# Sixteen variations on a minibinder for a DUF4325 protein

The surface this binder covers belongs to a DUF4325 domain-containing protein from Fructobacillus. It combines loops bearing a tyrosine, several glycines and aliphatic side chains with helices that mix hydrophobic, polar and charged residues.

Target sequence: MTKTINLSFGPNTYGLAGVTEGKETFKKQVEPLITQEMLNSTAPITIQFPDSIVIIGISFWDGFSEELINTVGYDGIAERIHFVTSSERLTQELYDYMI

Starting binder sequence: NKARKNRKKRSIEYVQGNPEFPEVLKVFIKGGLNFLDKTAKEGPELLKDAEKLVLKGLEEFDKEAEKEGDEQYQKLILILIEIVKDFADVKARQ

Structure prediction before any mutation:
């Protein structure tokens, strides 16, 4: 079954920046929800950014993705993680960052 | 990584191609990011000083928008602040 992790930020947050902020977001909001059973499964994991977020900075992504890779591995990202954002353009940028 | 270099330009293109941004903000951010780019080549202390100056300019726009109660204008300024922070962080790590 697909698991959806909904990220949350403050009400006046429209863009994300900072390596530390990316790392802390993963550690506080994603890592606790990833179980060993999910890691041993092939089921997709969806990470959803709120519709209010229109810019995801490279530095934020670097911090976030580093922790994600450490948790699920490079192959796990390509095969299992699906990102949902406010627009297809922003979502494609995240996938472009990964390559 | 070629994809990363292209992504650095996308924030500028997002702002310049977005009709929601007033021309004064489009001009300010283009000049601000160019200033950061040039200053980064001179050293990390000058880059940090340049970042502070650009952010201070955006904070003055934010204060003026707050006085007028223009919440949409404040939203746009907050987006630009994050773009500047990210751009400066990327340049500092190069």
């Amino acid at each position: 079954m697909t698991k959806t992790i909904n990220l949350s930020f403050g009400p006046n947050t429209y863009g994300l920046a900072g390596v530390t902020e990316g790392k802390e977001t993963f550690k506080k909001q994603v890592e606790p929800l990833i179980t060993q059973e999910m890691l041993n499964s092939t089921a997709p994991i969806t990470i959803q950014f709120p519709d209010s977020i229109v810019i995801i900075g490279i530095s934020f992504w670097d911090g976030f993705s580093e922790e994600l890779i450490n948790t699920v591995g490079y192959d796990g990202i390509a095969e299992r993680i699906h990102f949902v954002t406010s627009s297809e353009r922003l979502t494609q940028e995240l996938y472009d960052y990964m390559i | 990584n070629k994809a990363r270099k292209n992504r650095k330009k996308r924030s500028i293109e997002y702002v310049q191609g977005n009709p929601e941004f007033p021309e004064v903000l489009k001009v300010f951010i283009k000049g601000g990011l160019n200033f950061l780019d040039k200053t980064a080549k001179e050293g990390p202390e000058l880059l940090k000083d340049a970042e502070k100056l650009v952010l201070k300019g955006l904070e003055e726009f934010d204060k003026e928008a707050e006085k007028e109660g223009d919440e949409q204008y404040q939203k746009l300024i907050l987006i630009l602040i994050e773009i500047v922070k990210d751009f400066a962080d990327v340049k500092a790590r190069q």

All structures and outcomes here are computed predictions, and none was measured. The 94-residue binder meets the target mainly through helices 1 and 4. Each design is made from, and compared with, the best one so far, called the baseline. Substitutions always refer to the binder.

## 1. Lys75Trp + Glu82Leu

How does Lys75Trp + Glu82Leu look for binding?

Result: Very poor; predicted binding deteriorates sharply. In the baseline, these helix 4 residues rest against a target loop, Lys75 on its Tyr14 and Glu82 on its Gly15. With both made hydrophobic, the binder cannot be placed reliably, and this design cannot tell us which change is responsible.

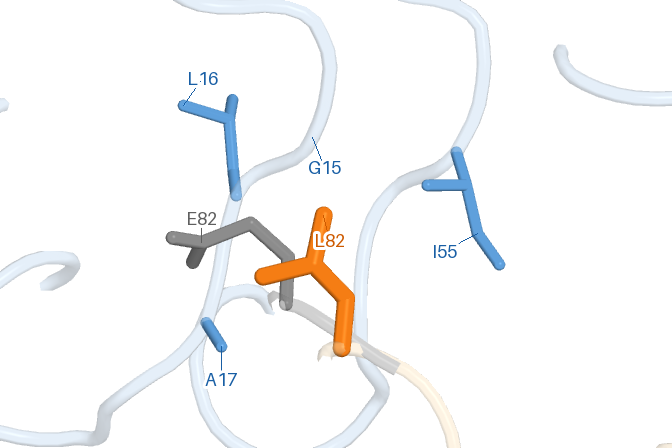
Glu82Leu, with the old side chain in gray, the new one in orange, and target Gly15, Leu16, Ala17 and Ile55 in blue. These views use one predicted model apiece and draw its polar contacts as dashes; the description keeps to bonds found in a majority of the models.

## 2. Asn1Met

What does Asn1Met do to the interaction with the target?

Result: It tightens the predicted interaction. The binder's terminal Asn1 hydrogen-bonds to the backbone of target Ile99, whereas methionine finds no lasting partner. Elsewhere, binder Leu78 gains contact with target Asn12, but the contacts do not clearly explain the improvement. Met1 joins the baseline.

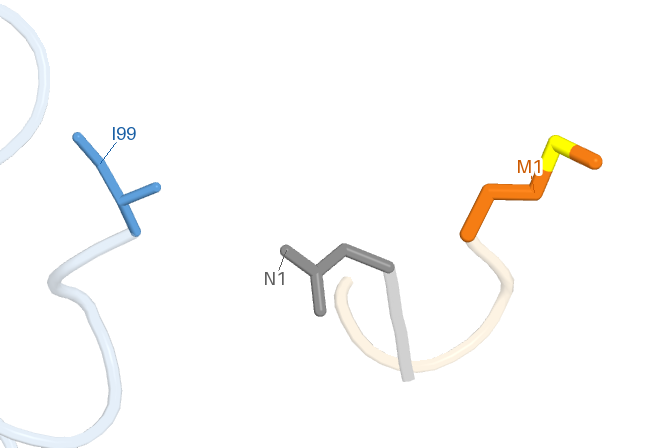
Asn1Met beside target Ile99.

## 3. Asp89Leu

Is this binder improved by Asp89Leu?

Result: It appears not; modelled binding worsens greatly. Asp89 on helix 4 touches and hydrogen-bonds to target Ser59, and with leucine no dependable complex emerges. A hydrocarbon side chain is probably a poor partner for the serine hydroxyl.

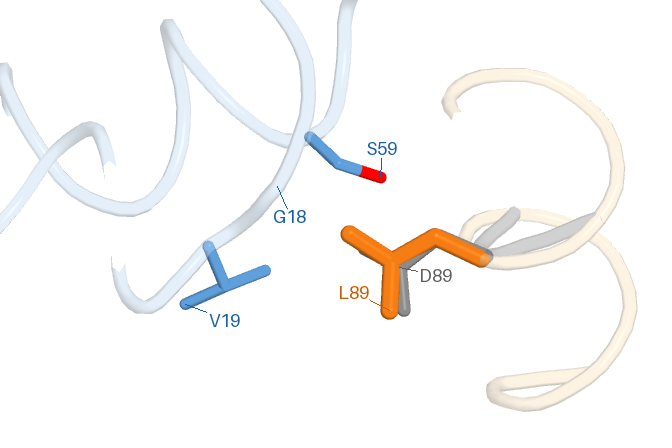
Asp89Leu laid onto the baseline pose, with target Gly18, Val19 and Ser59.

## 4. Asp86Tyr

Is Asp86Tyr tolerated without loss of affinity?

Result: No, much of the predicted affinity is lost. Asp86 on helix 4 sits against target Gly57, hydrogen-bonding to the backbone of Ile58 and Ser59 and to the Ser59 side chain. These residues begin a target helix, where exposed amide groups typically welcome a carboxylate. Tyrosine, bulky and neutral, presumably cannot cap the helix this way, and the binder's placement becomes uncertain.

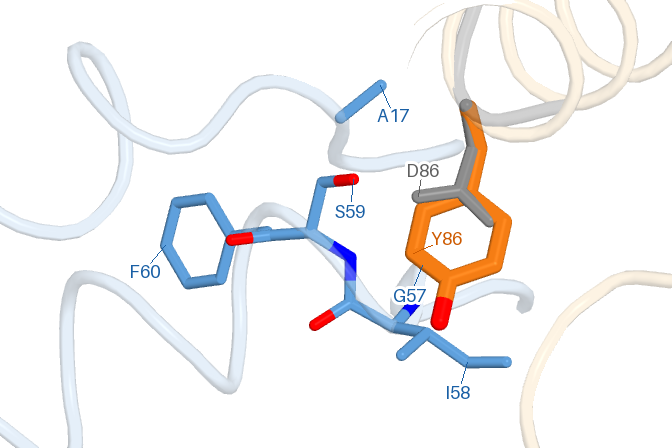
Asp86Tyr laid onto the baseline pose, with target Ala17, Gly57, Ile58, Ser59 and Phe60.

## 5. Leu78Tyr + Asp86Asn

Good or bad for binding: Leu78Tyr + Asp86Asn?

Result: Very bad, by prediction. Baseline Leu78 on helix 4 leans on target Asn12 and Tyr14, while Asp86 caps the target helix; the variant has no trustworthy bound arrangement. Asparagine keeps aspartate's size without its charge, so charge may matter, but the larger ring at 78 could also be responsible.

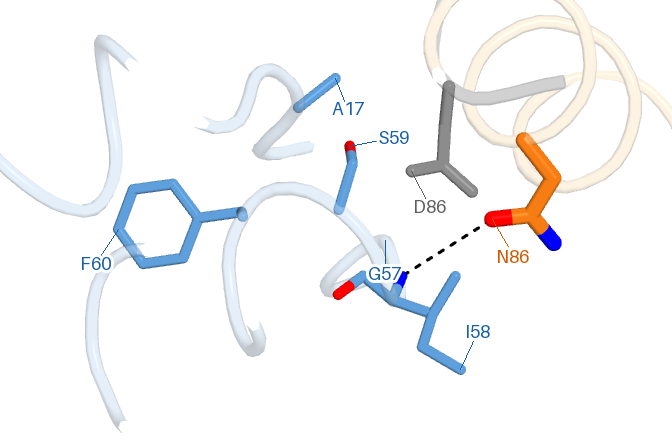
Asp86Asn with target Ala17, Gly57, Ile58, Ser59 and Phe60.

## 6. Asp86Met

How does Asp86Met look for binding?

Result: Poor; computed binding deteriorates severely. Methionine cannot reproduce aspartate's hydrogen bonds to target Ile58 and Ser59, and no convincing complex forms. All three replacements remove the carboxylate, which suggests that this site needs a compact, negatively charged acceptor.

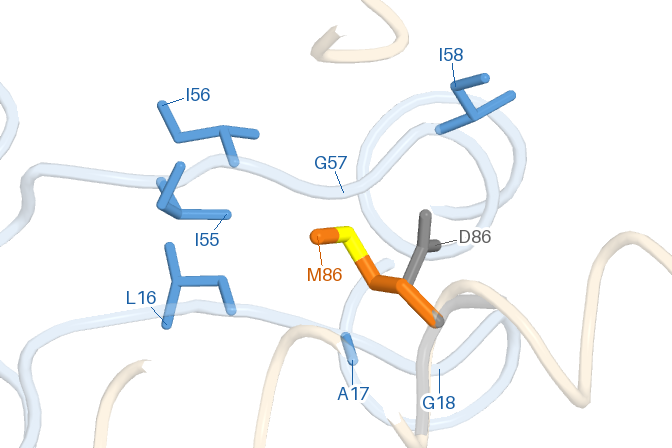
Asp86Met laid onto the baseline pose, with target Leu16, Ala17, Gly18, Ile55, Ile56, Gly57 and Ile58.

## 7. Lys75Leu

What does Lys75Leu do to the interaction?

Result: It greatly loosens the modelled interaction. Lys75 lies against target Tyr14, and with leucine the binder has no well-defined position. Lysine's long chain and positive tip may suit the aromatic ring. Losing them could also account for design 1.

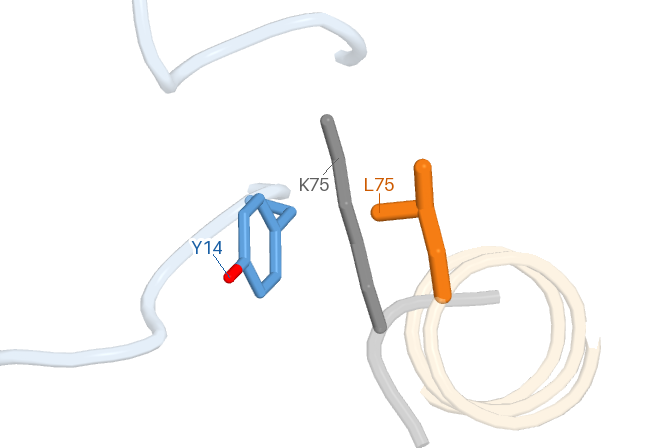
Lys75Leu beside target Tyr14.

## 8. Glu82Thr

Is this binder improved by Glu82Thr?

Result: It appears so, with a large predicted gain. Threonine keeps glutamate's contact with target Gly15 and adds Leu16. A small side chain plausibly fits this loop better than glutamate or the leucine of design 1.

Helix 1 also adjusts around target Tyr97: binder Ala3 now touches it, Arg4 hydrogen-bonds to its backbone, and Arg7 trades packing against it for a hydrogen bond. Binder Arg10 and Leu78 stop packing against target Glu93 and Asn12, respectively. Thr82 joins Met1 in the baseline.

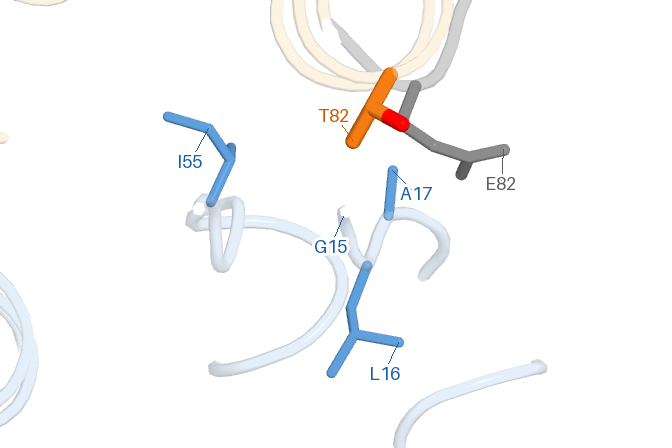
Glu82Thr with target Gly15, Leu16, Ala17 and Ile55.

## 9. Tyr14Val

Is Tyr14Val tolerated without loss of affinity?

Result: No, expected affinity falls steeply. The binder's own Tyr14, on helix 1, rests on target Ile55, whereas valine only grazes target Ile55 and Arg89. The binder shifts, and its Ala3 and Arg4 lose their contacts with target Tyr97. Valine seems too short to span the gap.

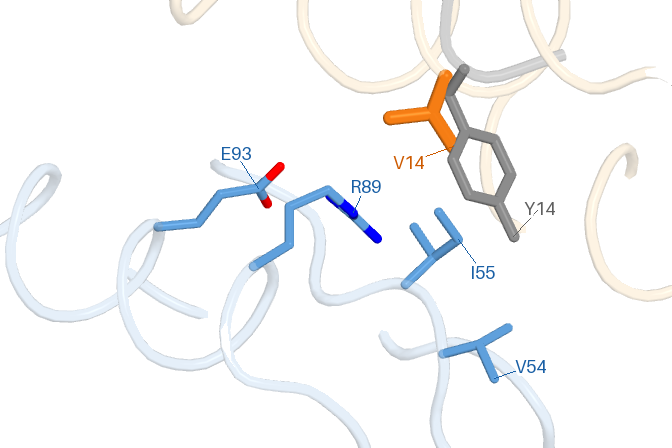
Tyr14Val with target Val54, Ile55, Arg89 and Glu93.

## 10. Arg93Asn

Good or bad for binding: Arg93Asn?

Result: Bad, in the prediction. Arg93 on helix 4 lies against target Val19 and forms a salt bridge with target Asp62. Asparagine keeps neither contact, probably because it lacks both the reach and the charge.

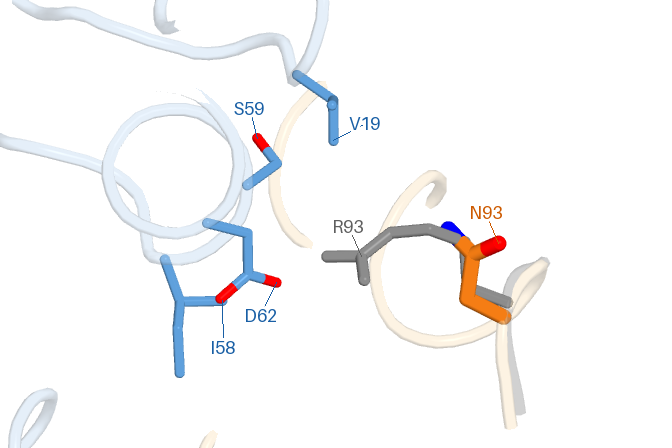
Arg93Asn with target Val19, Ile58, Ser59 and Asp62.

## 11. Gly43Lys + Glu71Lys

How does Gly43Lys + Glu71Lys look for binding?

Result: Poor; predicted binding deteriorates. Neither position 43, in a loop, nor 71, on helix 4, steadily touches the target before or after. Binder Arg7 gains packing on target Tyr97 and binder Arg10 a salt bridge to target Asp96, while binder Arg4 loses its bond to the Tyr97 backbone. These indirect changes leave the decline unexplained.

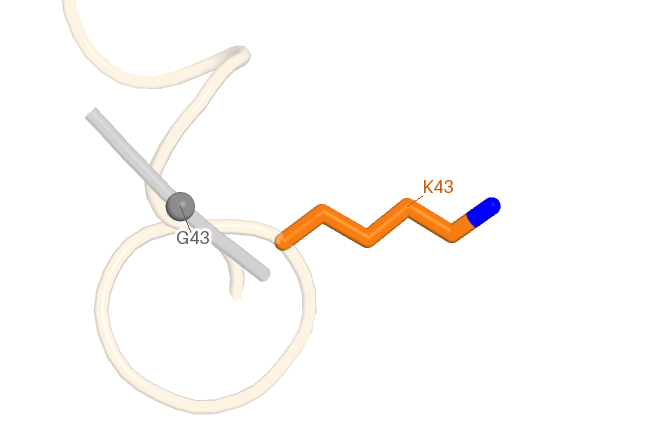
Gly43Lys, with the old binder laid onto the new pose and no target residue near enough to draw.

## 12. Arg7Lys

What does Arg7Lys do to the interaction?

Result: It loosens the computed interaction. Arg7 on helix 1 engages the target by touching Ile58, forming a salt bridge with Glu93 and hydrogen-bonding to Tyr97. Lysine instead settles against target Asp96, and binder Ala3 leaves Tyr97. New contacts from binder Arg10 to target Glu93 and Asp96, and from binder Tyr14 to target Val54, do not compensate. Positive charge alone is apparently not enough here.

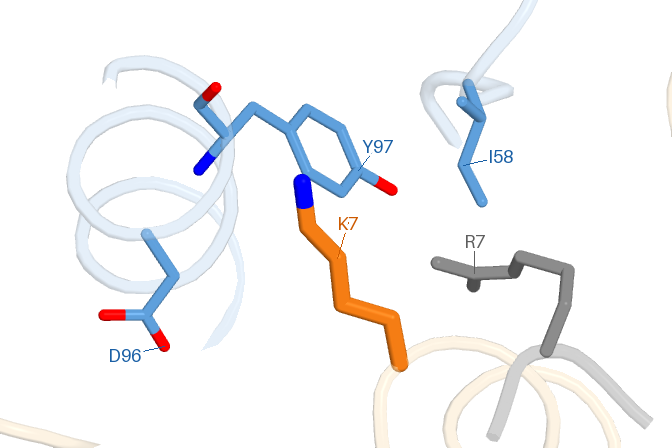
Arg7Lys, with the old binder laid onto the new pose, near target Ile58, Asp96 and Tyr97.

## 13. Arg10Asn

Is this binder improved by Arg10Asn?

Result: It appears not; predicted binding worsens. Arg10 on helix 1 forms a salt bridge with target Glu93, while asparagine merely brushes target Arg89 and Glu93. Binder Arg7, Tyr14 and Ile83 gain some packing, and binder Ala3 loses target Tyr97. The missing charge pair is a likely cause.

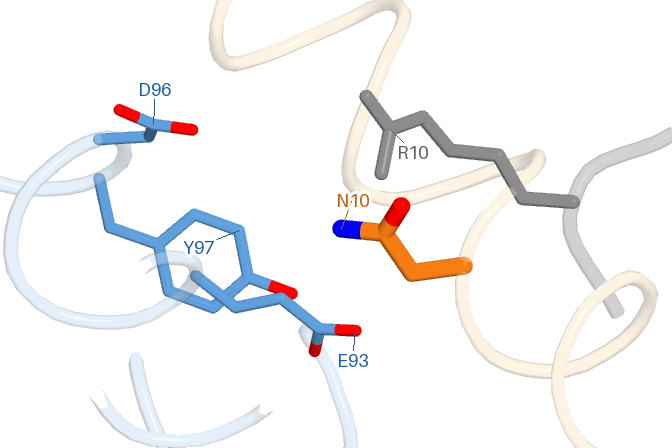
Arg10Asn with target Glu93, Asp96 and Tyr97.

## 14. Ile79Val

Is Ile79Val tolerated without loss of affinity?

Result: Yes, with predicted affinity about unchanged. Ile79 on helix 4 presses on target Val54; the smaller valine only skims target Tyr14, Val54 and Ile55. Binder Thr82 and Ile83 gain contact with target Ile55, perhaps compensating, although binder Arg7 loses its hydrogen bond to target Tyr97. The baseline keeps isoleucine.

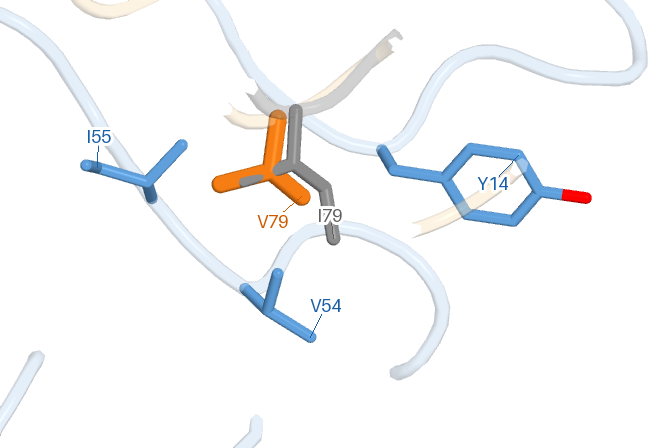
Ile79Val with target Tyr14, Val54 and Ile55.

## 15. Arg7Ile + Asp62Lys

Good or bad for binding: Arg7Ile + Asp62Lys?

Result: Good, as modelled. Isoleucine gives up arginine's polar bonds to target Glu93 and Tyr97 but, unlike lysine, stays against target Ile58, so hydrophobic contact may be what position 7 needs. Binder Met1 now reaches target Ile99, and binder Thr82 and Ile83 meet target Ile55. Binder position 62, on helix 3, makes no lasting target contact with either side chain, yet its charge reversal could contribute. Neither substitution can take sole credit, and both enter the baseline.

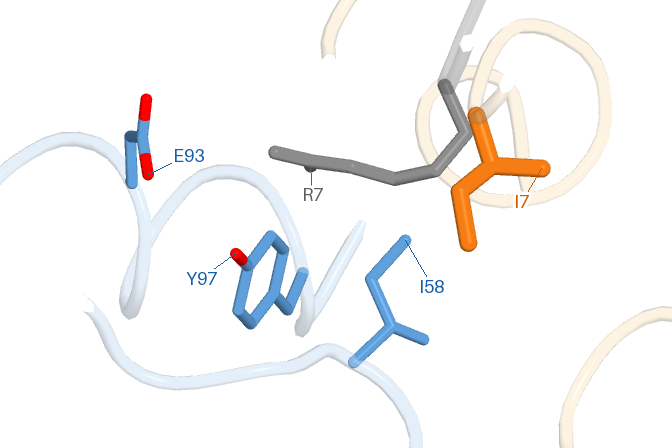
Arg7Ile with target Ile58, Glu93 and Tyr97.

## 16. Asp89Glu

How does Asp89Glu look for binding?

Result: Unremarkable, with predicted binding about the same. Glutamate keeps the contact with target Ser59, reaches target Gly18 and Val19, and hydrogen-bonds to the Val19 backbone. Either acid seems to serve, and the extra contacts bring no clear benefit, so Asp89 stays.

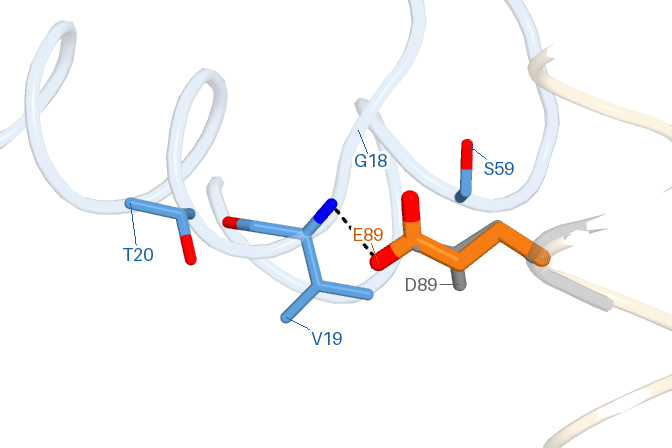
Asp89Glu with target Gly18, Val19, Thr20 and Ser59.

## What this target wants from a binder

The best overall is design 15, carrying Asn1Met + Arg7Ile + Asp62Lys + Glu82Thr. It is predicted to bind far better than the start, with a confidently modelled interface.

Final binder sequence: MKARKNIKKRSIEYVQGNPEFPEVLKVFIKGGLNFLDKTAKEGPELLKDAEKLVLKGLEEFKKEAEKEGDEQYQKLILILITIVKDFADVKARQ

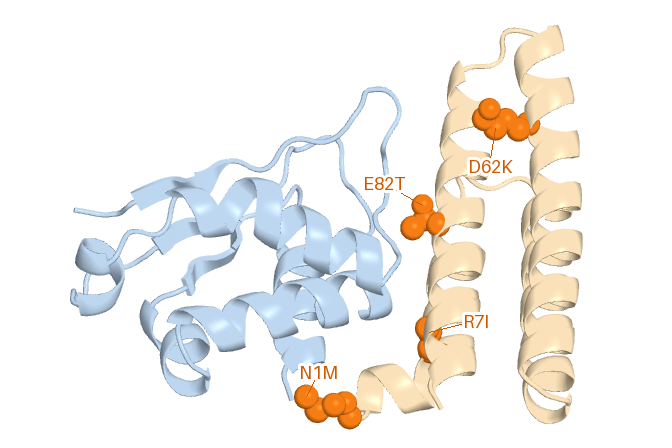
The final complex, with the target pale blue, the binder pale orange and side chains that differ from the start as orange spheres.

On binder helix 4, the predictions favor aspartate at 86 to cap the target helix at Ile58 and Ser59, lysine at 75 against target Tyr14, and a small threonine at 82 beside target Gly15 and Leu16. They also favor either acid at 89 and arginine at 93 to reach target Asp62. Position 79 accepts isoleucine or valine.

On helix 1, they favor a large residue such as tyrosine at 14 against target Ile55, and a side chain at 7 that stays on target Ile58. Arginine is preferred to asparagine at 10, although it is not among the final design's steady contacts, and methionine is preferred to asparagine at the N-terminus.

The predictions argue against hydrophobic replacements at binder positions 75, 86 and 89, and against shortening 10, 14 or 93.